# Mutating a minibinder against a tetratricopeptide repeat protein

A phenylalanine on one of the target's helices makes a greasy meeting point for the binder's leucine and methionine side chains. The target is a tetratricopeptide repeat protein from Pseudomonadota, and the 68-residue minibinder lies along it as two helices joined by a long loop.

Target: MKYQKPQTNFKSLLYRSGLLLALLLPNLAAADFSAGLAAYQRQDYAAALQEWQPLAEQGDAAAQFNLGIMYATAQGVPKNDREAVKWFGLVAEQGHAVAQYNLSAMYANGQGVAQDYQKALKWVRLAAEQGYAQAQYNLGAMYIEGEGVPIDFQAAAKWFRLAADQGHVDAQYFLGAMYLEGLGVEKDDQEGVKWFRLAAEQGDVRAKLMLYKLGQDMR

Starting binder: MSEREDKKREALAKMLRPPEIVFIPINNGDFEEDDDDDDDDDDDDDEEDLELAERFLEAIKELDAEDD

Computed backbone of the complex, before any changes:
Amino acid sequence: MKYQKPQTNFKSLLYRSGLLLALLLPNLAAADFSAGLAAYQRQDYAAALQEWQPLAEQGDAAAQFNLGIMYATAQGVPKNDREAVKWFGLVAEQGHAVAQYNLSAMYANGQGVAQDYQKALKWVRLAAEQGYAQAQYNLGAMYIEGEGVPIDFQAAAKWFRLAADQGHVDAQYFLGAMYLEGLGVEKDDQEGVKWFRLAAEQGDVRAKLMLYKLGQDMR
Amino acid sequence: MSEREDKKREALAKMLRPPEIVFIPINNGDFEEDDDDDDDDDDDDDEEDLELAERFLEAIKELDAEDD
């Protein structure tokens, strides 16, 4: 007698012990990422959660990331940074740079986890090596502060330059300041002005101030 | 690191902010796209940024004046 799995037949089991349960329950297999997004965009966060939760449990990285946001911002659920870390962690382990950056920021800030610059460094470096400009900027900032790594202005300038070349406005501003003062690069006021101009073109008020003050000194 | 270089580092570091989480939901195709909603029109952030930039410039001018 033996080997008999009535089911596998998990559907068959539902038919015998809970078929009416399956018929009475919402269709769990009909979860739809696009329906969740449409609900989210109209601020129906309960409907968004209802669509995204089962997809996230099945490993859908976009649904997992969006749940992480909902917990971090109290959308449809009470704010819960620990739950956000869990979802961002699953997405980061799948190699997605934006989640690796978010996870790094949460470790750096002690949000939902104990503050840990070594873990922050691990995740931000992975995202920065993928070319994610925000992560490249943050890694540069960690080298300025000595967070998880020894202070290294040359490394900071290199990471800021990678982000600045992609148009990252903070990286453009800080790289400009580093050229102005010769931190990590040979001092070069003209190079500094070029980076400040790019940041100012994007509306950066700090860069506009620097250009105005430098222009006054030239009078 | 020299003392002067360290003071320049400190002045620069005072303008750094803690990292911020990306809060923009991802659709099914945009995981690697940078969002450009850095356009916060929050005047309070601009005022703080300007104040920090002015403090940086003042600190550098004081360091230069000490060498002159």

That phenylalanine is target F174. All structures and binding effects here come from computed predictions, not laboratory tests. Each mutant is made from, and compared with, the best design so far, the incumbent. Mutated residues are always the binder's.

## R9->L/F31->L/D39->T

Would I regret ordering this mutant?

Result: Probably; predicted binding gets worse. In the first helix, L9 keeps arginine's contacts with target I151 and F153 and adds I144, while binder E5 loses F153. In the loop, F31 lies against target A61, A62, F65, V91, H96 and V98; the smaller leucine keeps only A62 and H96. Loop position 39 has no lasting contact either way. No single mutation can be blamed.

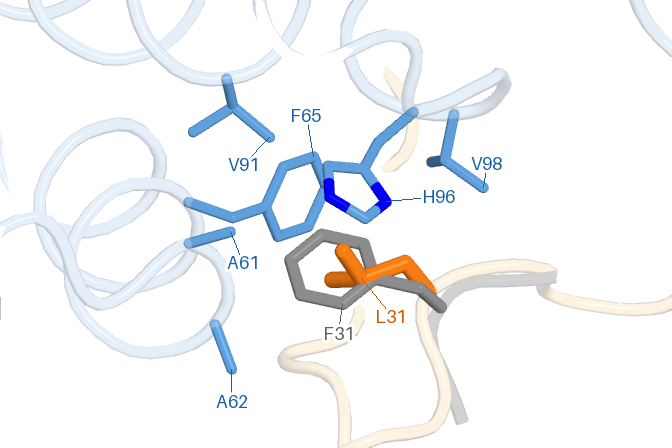
F31->L near target F65, H96 and V98, with the old side chain gray, the new one orange and target residues blue. Throughout, dashed lines are the polar contacts of just the one model drawn; the text counts only contacts that most of the models share.

## I21->W/N27->L/D46->V

Which bin does this mutant go in: stronger, weaker or unchanged?

Result: Much weaker in the prediction, with no reliable pose. In the incumbent's loop, I21 nestles against target F88, N102 and M106, and N27 meets L37; D46, in the second helix, touches target V205. Tryptophan may be too bulky at 21, though it is not tested alone.

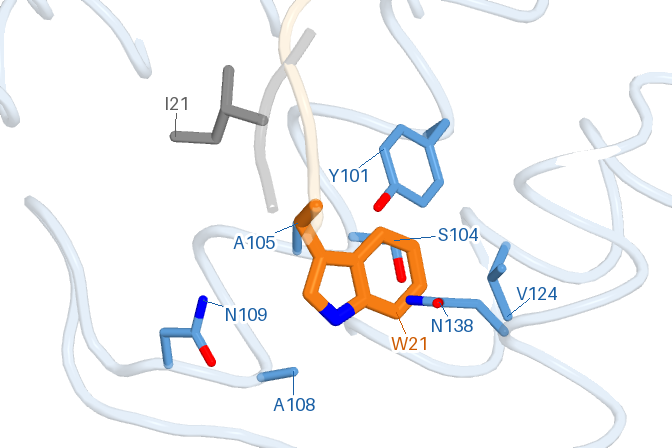
I21->W, laid onto the earlier design's pose, near target Y101, A105 and N109.

## L12->V/P18->Q/V22->S

How does this mutant's affinity compare with the incumbent's?

Result: It is predicted to fall far short, and its placement is uncertain. L12, in the first helix, normally rests on target F174. In the loop, P18 grazes target N109, and V22 covers V98 and Y101 while its backbone hydrogen-bonds to N102. Shrinking two hydrophobic side chains and loosening a proline could all contribute.

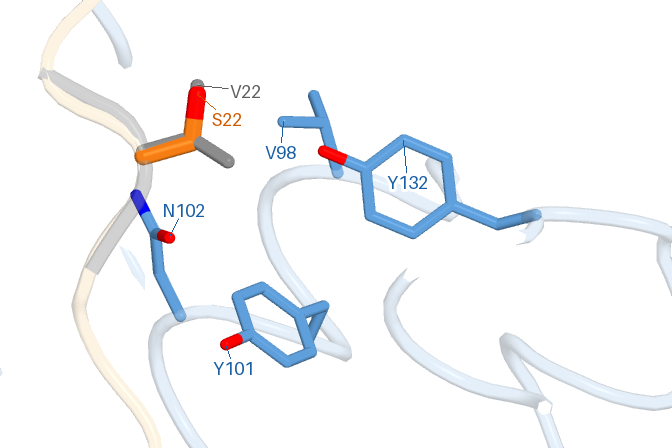
V22->S beside target V98, Y101, N102 and Y132.

## E20->K/I24->L/I60->Y

Does this set compromise binding?

Result: Yes, severely in the model, which finds no convincing complex. Loop E20 binds target Y101 through its backbone, loop I24 only brushes F65 and I69, and second-helix I60 leans on E181. These contacts do not reveal whether charge reversal or altered shape does the damage.

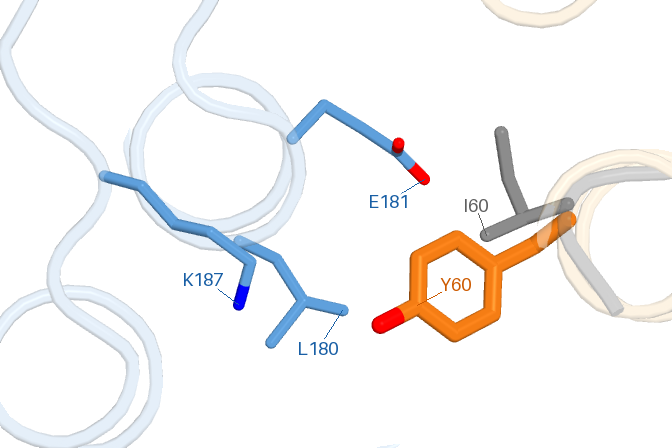
I60->Y near target L180, E181 and K187.

## L16->I

Would I regret ordering L16->I?

Result: Not really; predicted binding is about unchanged, and the incumbent stays. At the start of the loop, isoleucine meets the same target residues as leucine: A141, I144, E145 and F174. This patch seems to accept either branching pattern in a hydrophobic side chain of this size.

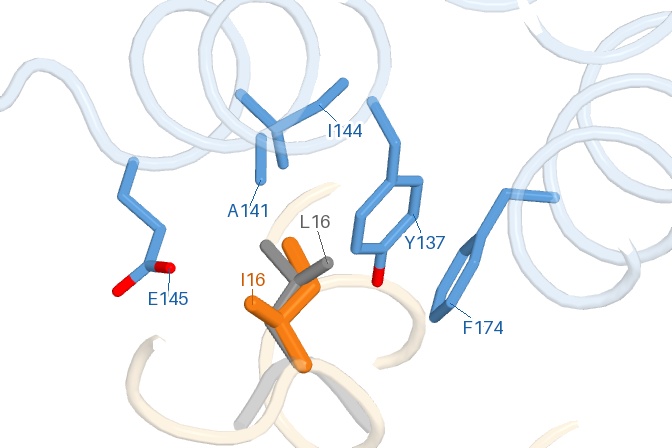
L16->I among target A141, I144, E145 and F174.

## E32->N/D40->V/K61->D

Is this mutant a stronger binder, a weaker one, or no different?

Result: A stronger binder by prediction, and the new incumbent. Loop positions 32 and 40 have no persistent target contact before or after. In the second helix, D61 gives up lysine's faint touch on target D217. Binder D49 also ends up near the like-charged target D204. The contacts do not explain the gain.

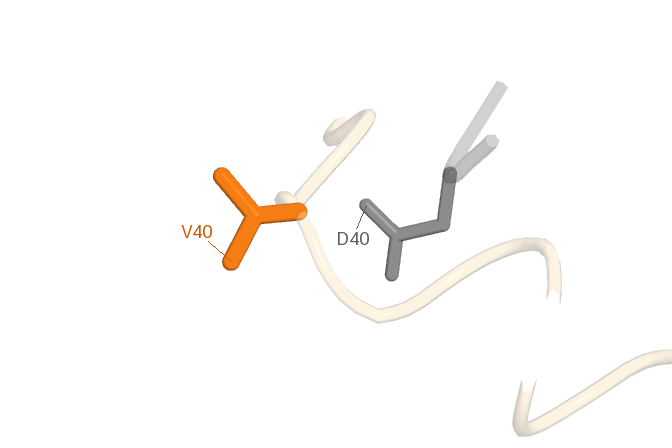
D40->V, with the old binder laid onto the new pose and no target residue close enough to draw.

## R9->K/L16->E/L50->P

Where does this mutant's affinity stand against the incumbent's?

Result: Far below it in the prediction, without a dependable pose. R9 hydrogen-bonds to the backbone of target I144, L16 occupies the F174 patch, and L50 contacts V205 and L209. Glutamate would bring a negative charge beside target E145, and proline could disrupt the second helix; either might suffice.

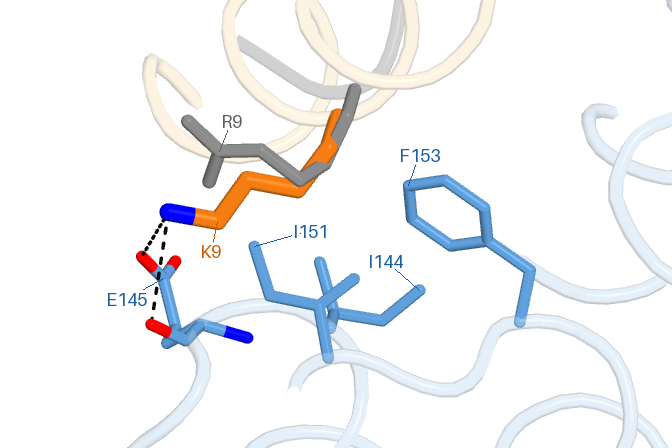
R9->K near target I144, E145, I151 and F153.

## A13->L/P19->R/D49->E

Is binding compromised here?

Result: Yes, predicted binding drops sharply and the pose is unresolved. First-helix A13 skims target I144 and E145, while second-helix D49 rests on R206. Loop P19 fits against target A105 and N109, with a backbone hydrogen bond to N109. Losing that compact, rigid residue is one plausible cause.

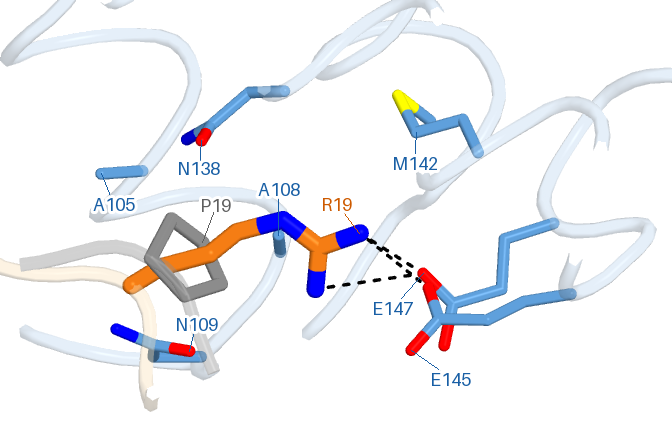
P19->R near target A105, N109 and E145.

## L57->E

Would ordering L57->E be a mistake?

Result: Probably; computed binding gets worse. From the second helix, L57 spans target L209, M210 and K213. Glutamate retains only M210, and neighbouring binder F56 loses its own contact with M210. Despite the nearby lysine, this surface appears to prefer a hydrophobic partner to an acid.

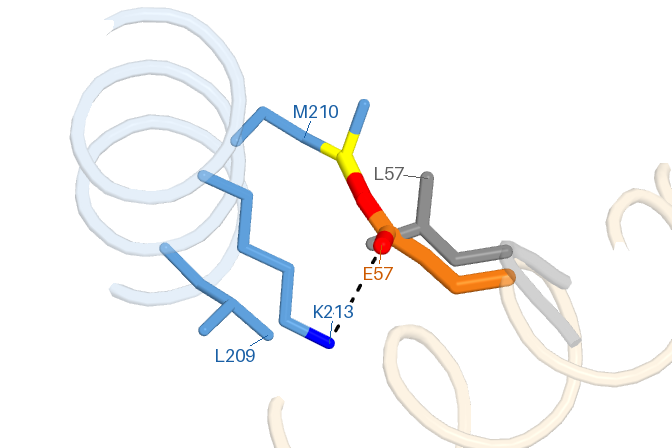
L57->E beside target L209, M210 and K213.

## R9->M/I21->W/F56->T

Stronger, weaker or no change: where does this mutant belong?

Result: It is predicted to be far weaker, with no trustworthy placement. Methionine cannot make R9's side-chain hydrogen bond, and threonine offers less surface than F56 sets against target A177 and M210. Tryptophan again replaces I21 in a large loss, which suggests crowding without proving it.

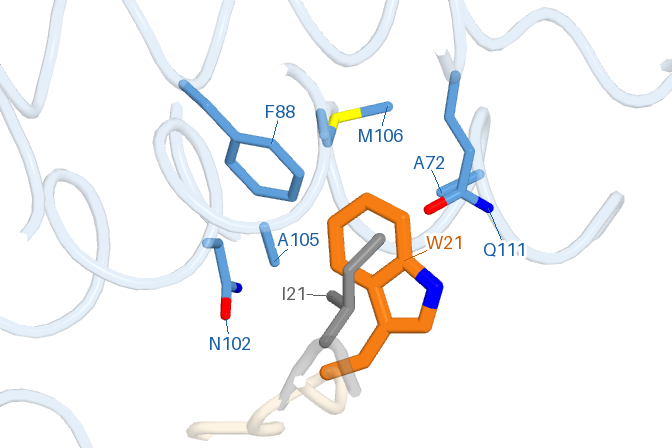
I21->W near target F88, N102 and M106.

## F31->H

How does F31->H compare with the incumbent in affinity?

Result: It matches closely in the prediction, and F31 stays. Histidine only grazes target H96 and V98, surrendering most of phenylalanine's packing. That broad contact therefore seems dispensable, which cautions against blaming F31->L for the earlier loss.

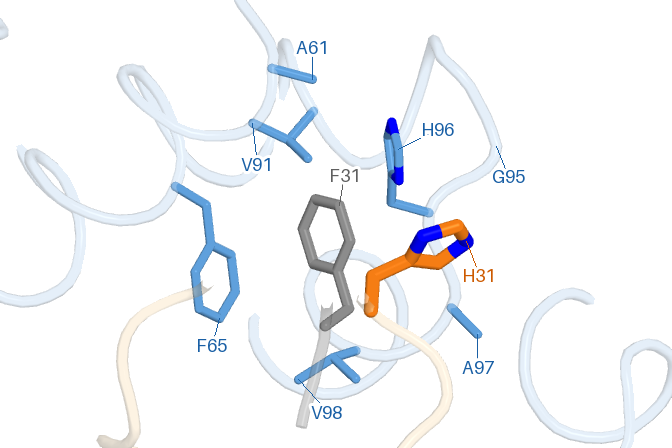
F31->H near target F65, H96 and V98.

## V22->T/F31->D/L57->R

Do these mutations compromise binding?

Result: Yes, the predicted loss is large. T22 keeps target V98 and the backbone bond to N102, but trades packing on Y101 for a hydrogen bond to Y132. D31 retains only V98. R57 keeps M210 and forms a salt bridge with D217, but loses L209 and K213. The new polar bonds apparently fail to offset the lost packing or the cost of added charges.

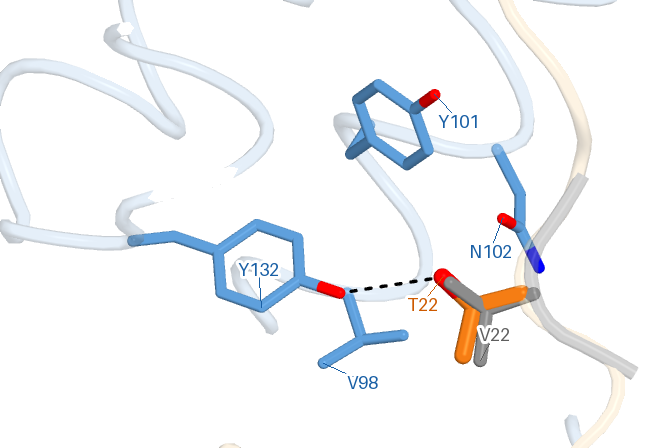
V22->T beside target V98, Y101, N102 and Y132.

## A53->S

Is A53->S an order I would regret?

Result: Probably; modelled binding is worse. In the second helix, serine preserves alanine's contact with target R206 and adds a hydrogen bond to Y173. Stripping water from the hydroxyl, or serine's poorer helix propensity, may cost more than the bond returns.

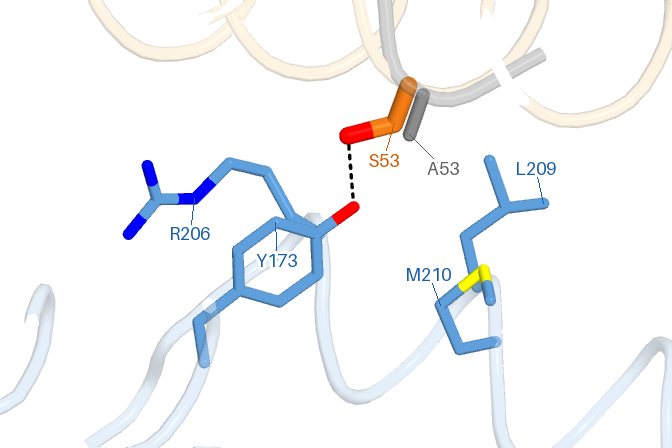
A53->S among target Y173, R206, L209 and M210.

## D49->K

Which bin fits D49->K: stronger, weaker or unchanged?

Result: Stronger, as predicted by the model, so K49 joins the incumbent. Both side chains rest on target R206. Lysine removes the like-charge pairing with target D204 but creates one with R206. The balance suggests that nearby acidic groups matter more here than that arginine's charge.

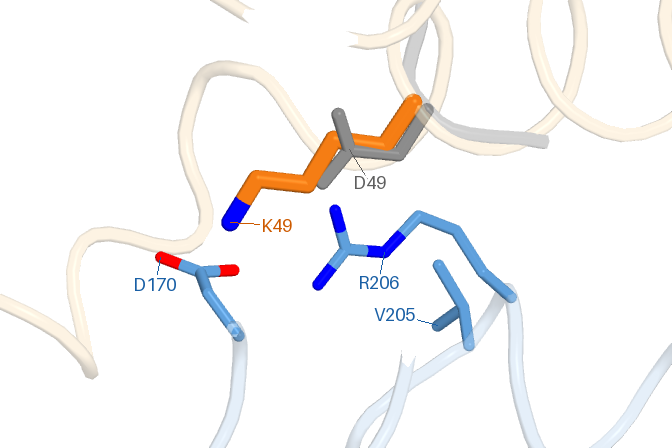
D49->K near target D170, V205 and R206.

## L12->V/L16->E/K49->F

How does this mutant measure up in affinity?

Result: It falls far short in the prediction and has no credible pose. L12 and L16 both contact target F174, so shortening one and charging the other plausibly undermines that patch. Phenylalanine also removes the positive charge just gained at 49, leaving the causes entangled.

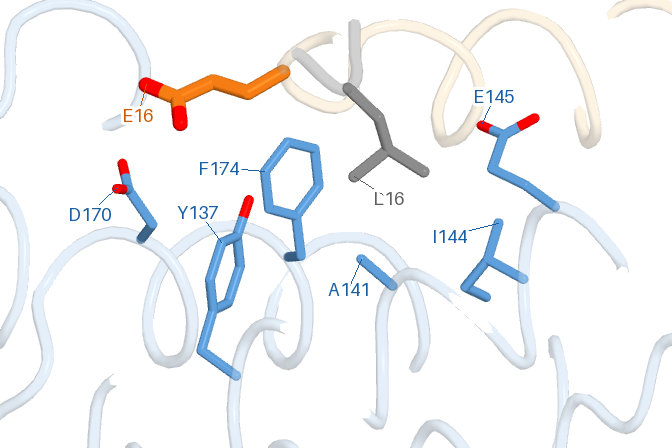
L16->E near target I144, E145, D170 and F174.

## I24->T/N27->T/L63->I

Does this trio compromise binding?

Result: No, it is a predicted improvement and becomes the incumbent. In the loop, T24 brushes target F65 and I69 as isoleucine did, and T27 keeps L37. Second-helix position 63 remains without lasting contact. Binder K8 even loses its hydrogen bond to the backbone of target E181, and R9 its packing on I144. The contacts leave this gain unexplained.

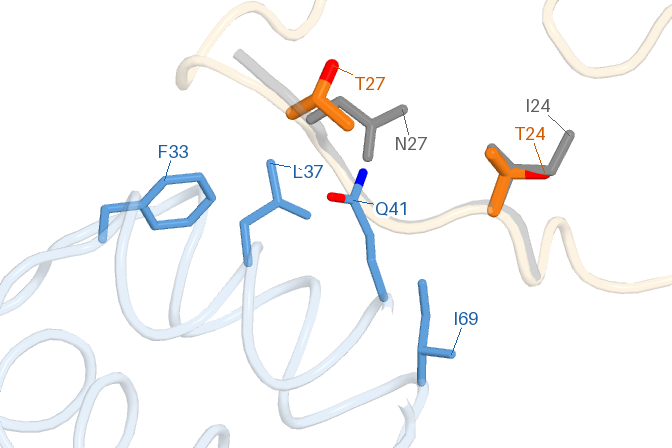
N27->T and I24->T near target F33, L37, Q41 and I69.

## R9->D

Would I regret ordering R9->D?

Result: Probably; expected binding is weaker. Aspartate keeps target F153 but loses I151 and the hydrogen bond to the backbone of I144. Binder M1 loses I151 and F153, while L12 gains F153 and L183. Arginine's reach and hydrogen-bond donors probably suit this spot better than a short acid.

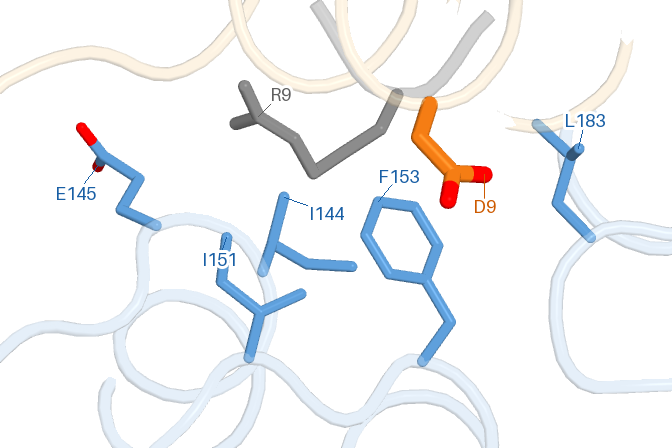
R9->D near target I144, I151 and F153.

## The resulting design

The overall best carries I24->T/N27->T/E32->N/D40->V/D49->K/K61->D/L63->I. It is predicted to bind far better than the start, with a confidently modelled interface in which K49 forms a salt bridge with target D170.

Final binder: MSEREDKKREALAKMLRPPEIVFTPITNGDFNEDDDDDDVDDDDDDEEKLELAERFLEAIDEIDAEDD

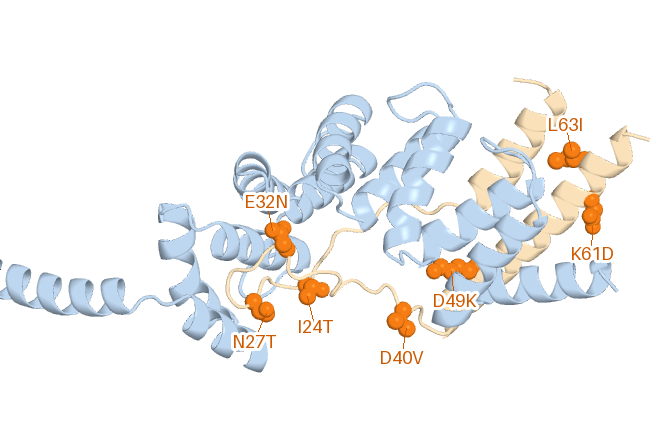
The whole final complex, target pale blue and binder pale orange, with side chains that differ from the start as orange spheres.

## What this target wants

Around target F174, the predictions favor hydrophobic side chains: binder L12, M15, and leucine or isoleucine at 16. They favor arginine at 9, reaching the backbone of target I144.

In the binder's loop, the favored designs keep compact P19, I21 and V22, with backbone hydrogen bonds to target N109, Y101 and N102. Support for these side chains comes from combined mutations. Position 31 tolerates histidine as well as phenylalanine.

Along the second helix, the predictions favor lysine at 49 near the target's acids, alanine at 53 and leucine at 57, with L50 and F56 retained against target V205, L209 and M210.

They disfavor acids at 9 and 57 and serine at 53 and, less certainly, tryptophan at 21, glutamate at 16 and proline at 50. An extra hydrogen bond or salt bridge is no guarantee of better predicted binding, especially when it replaces hydrophobic packing.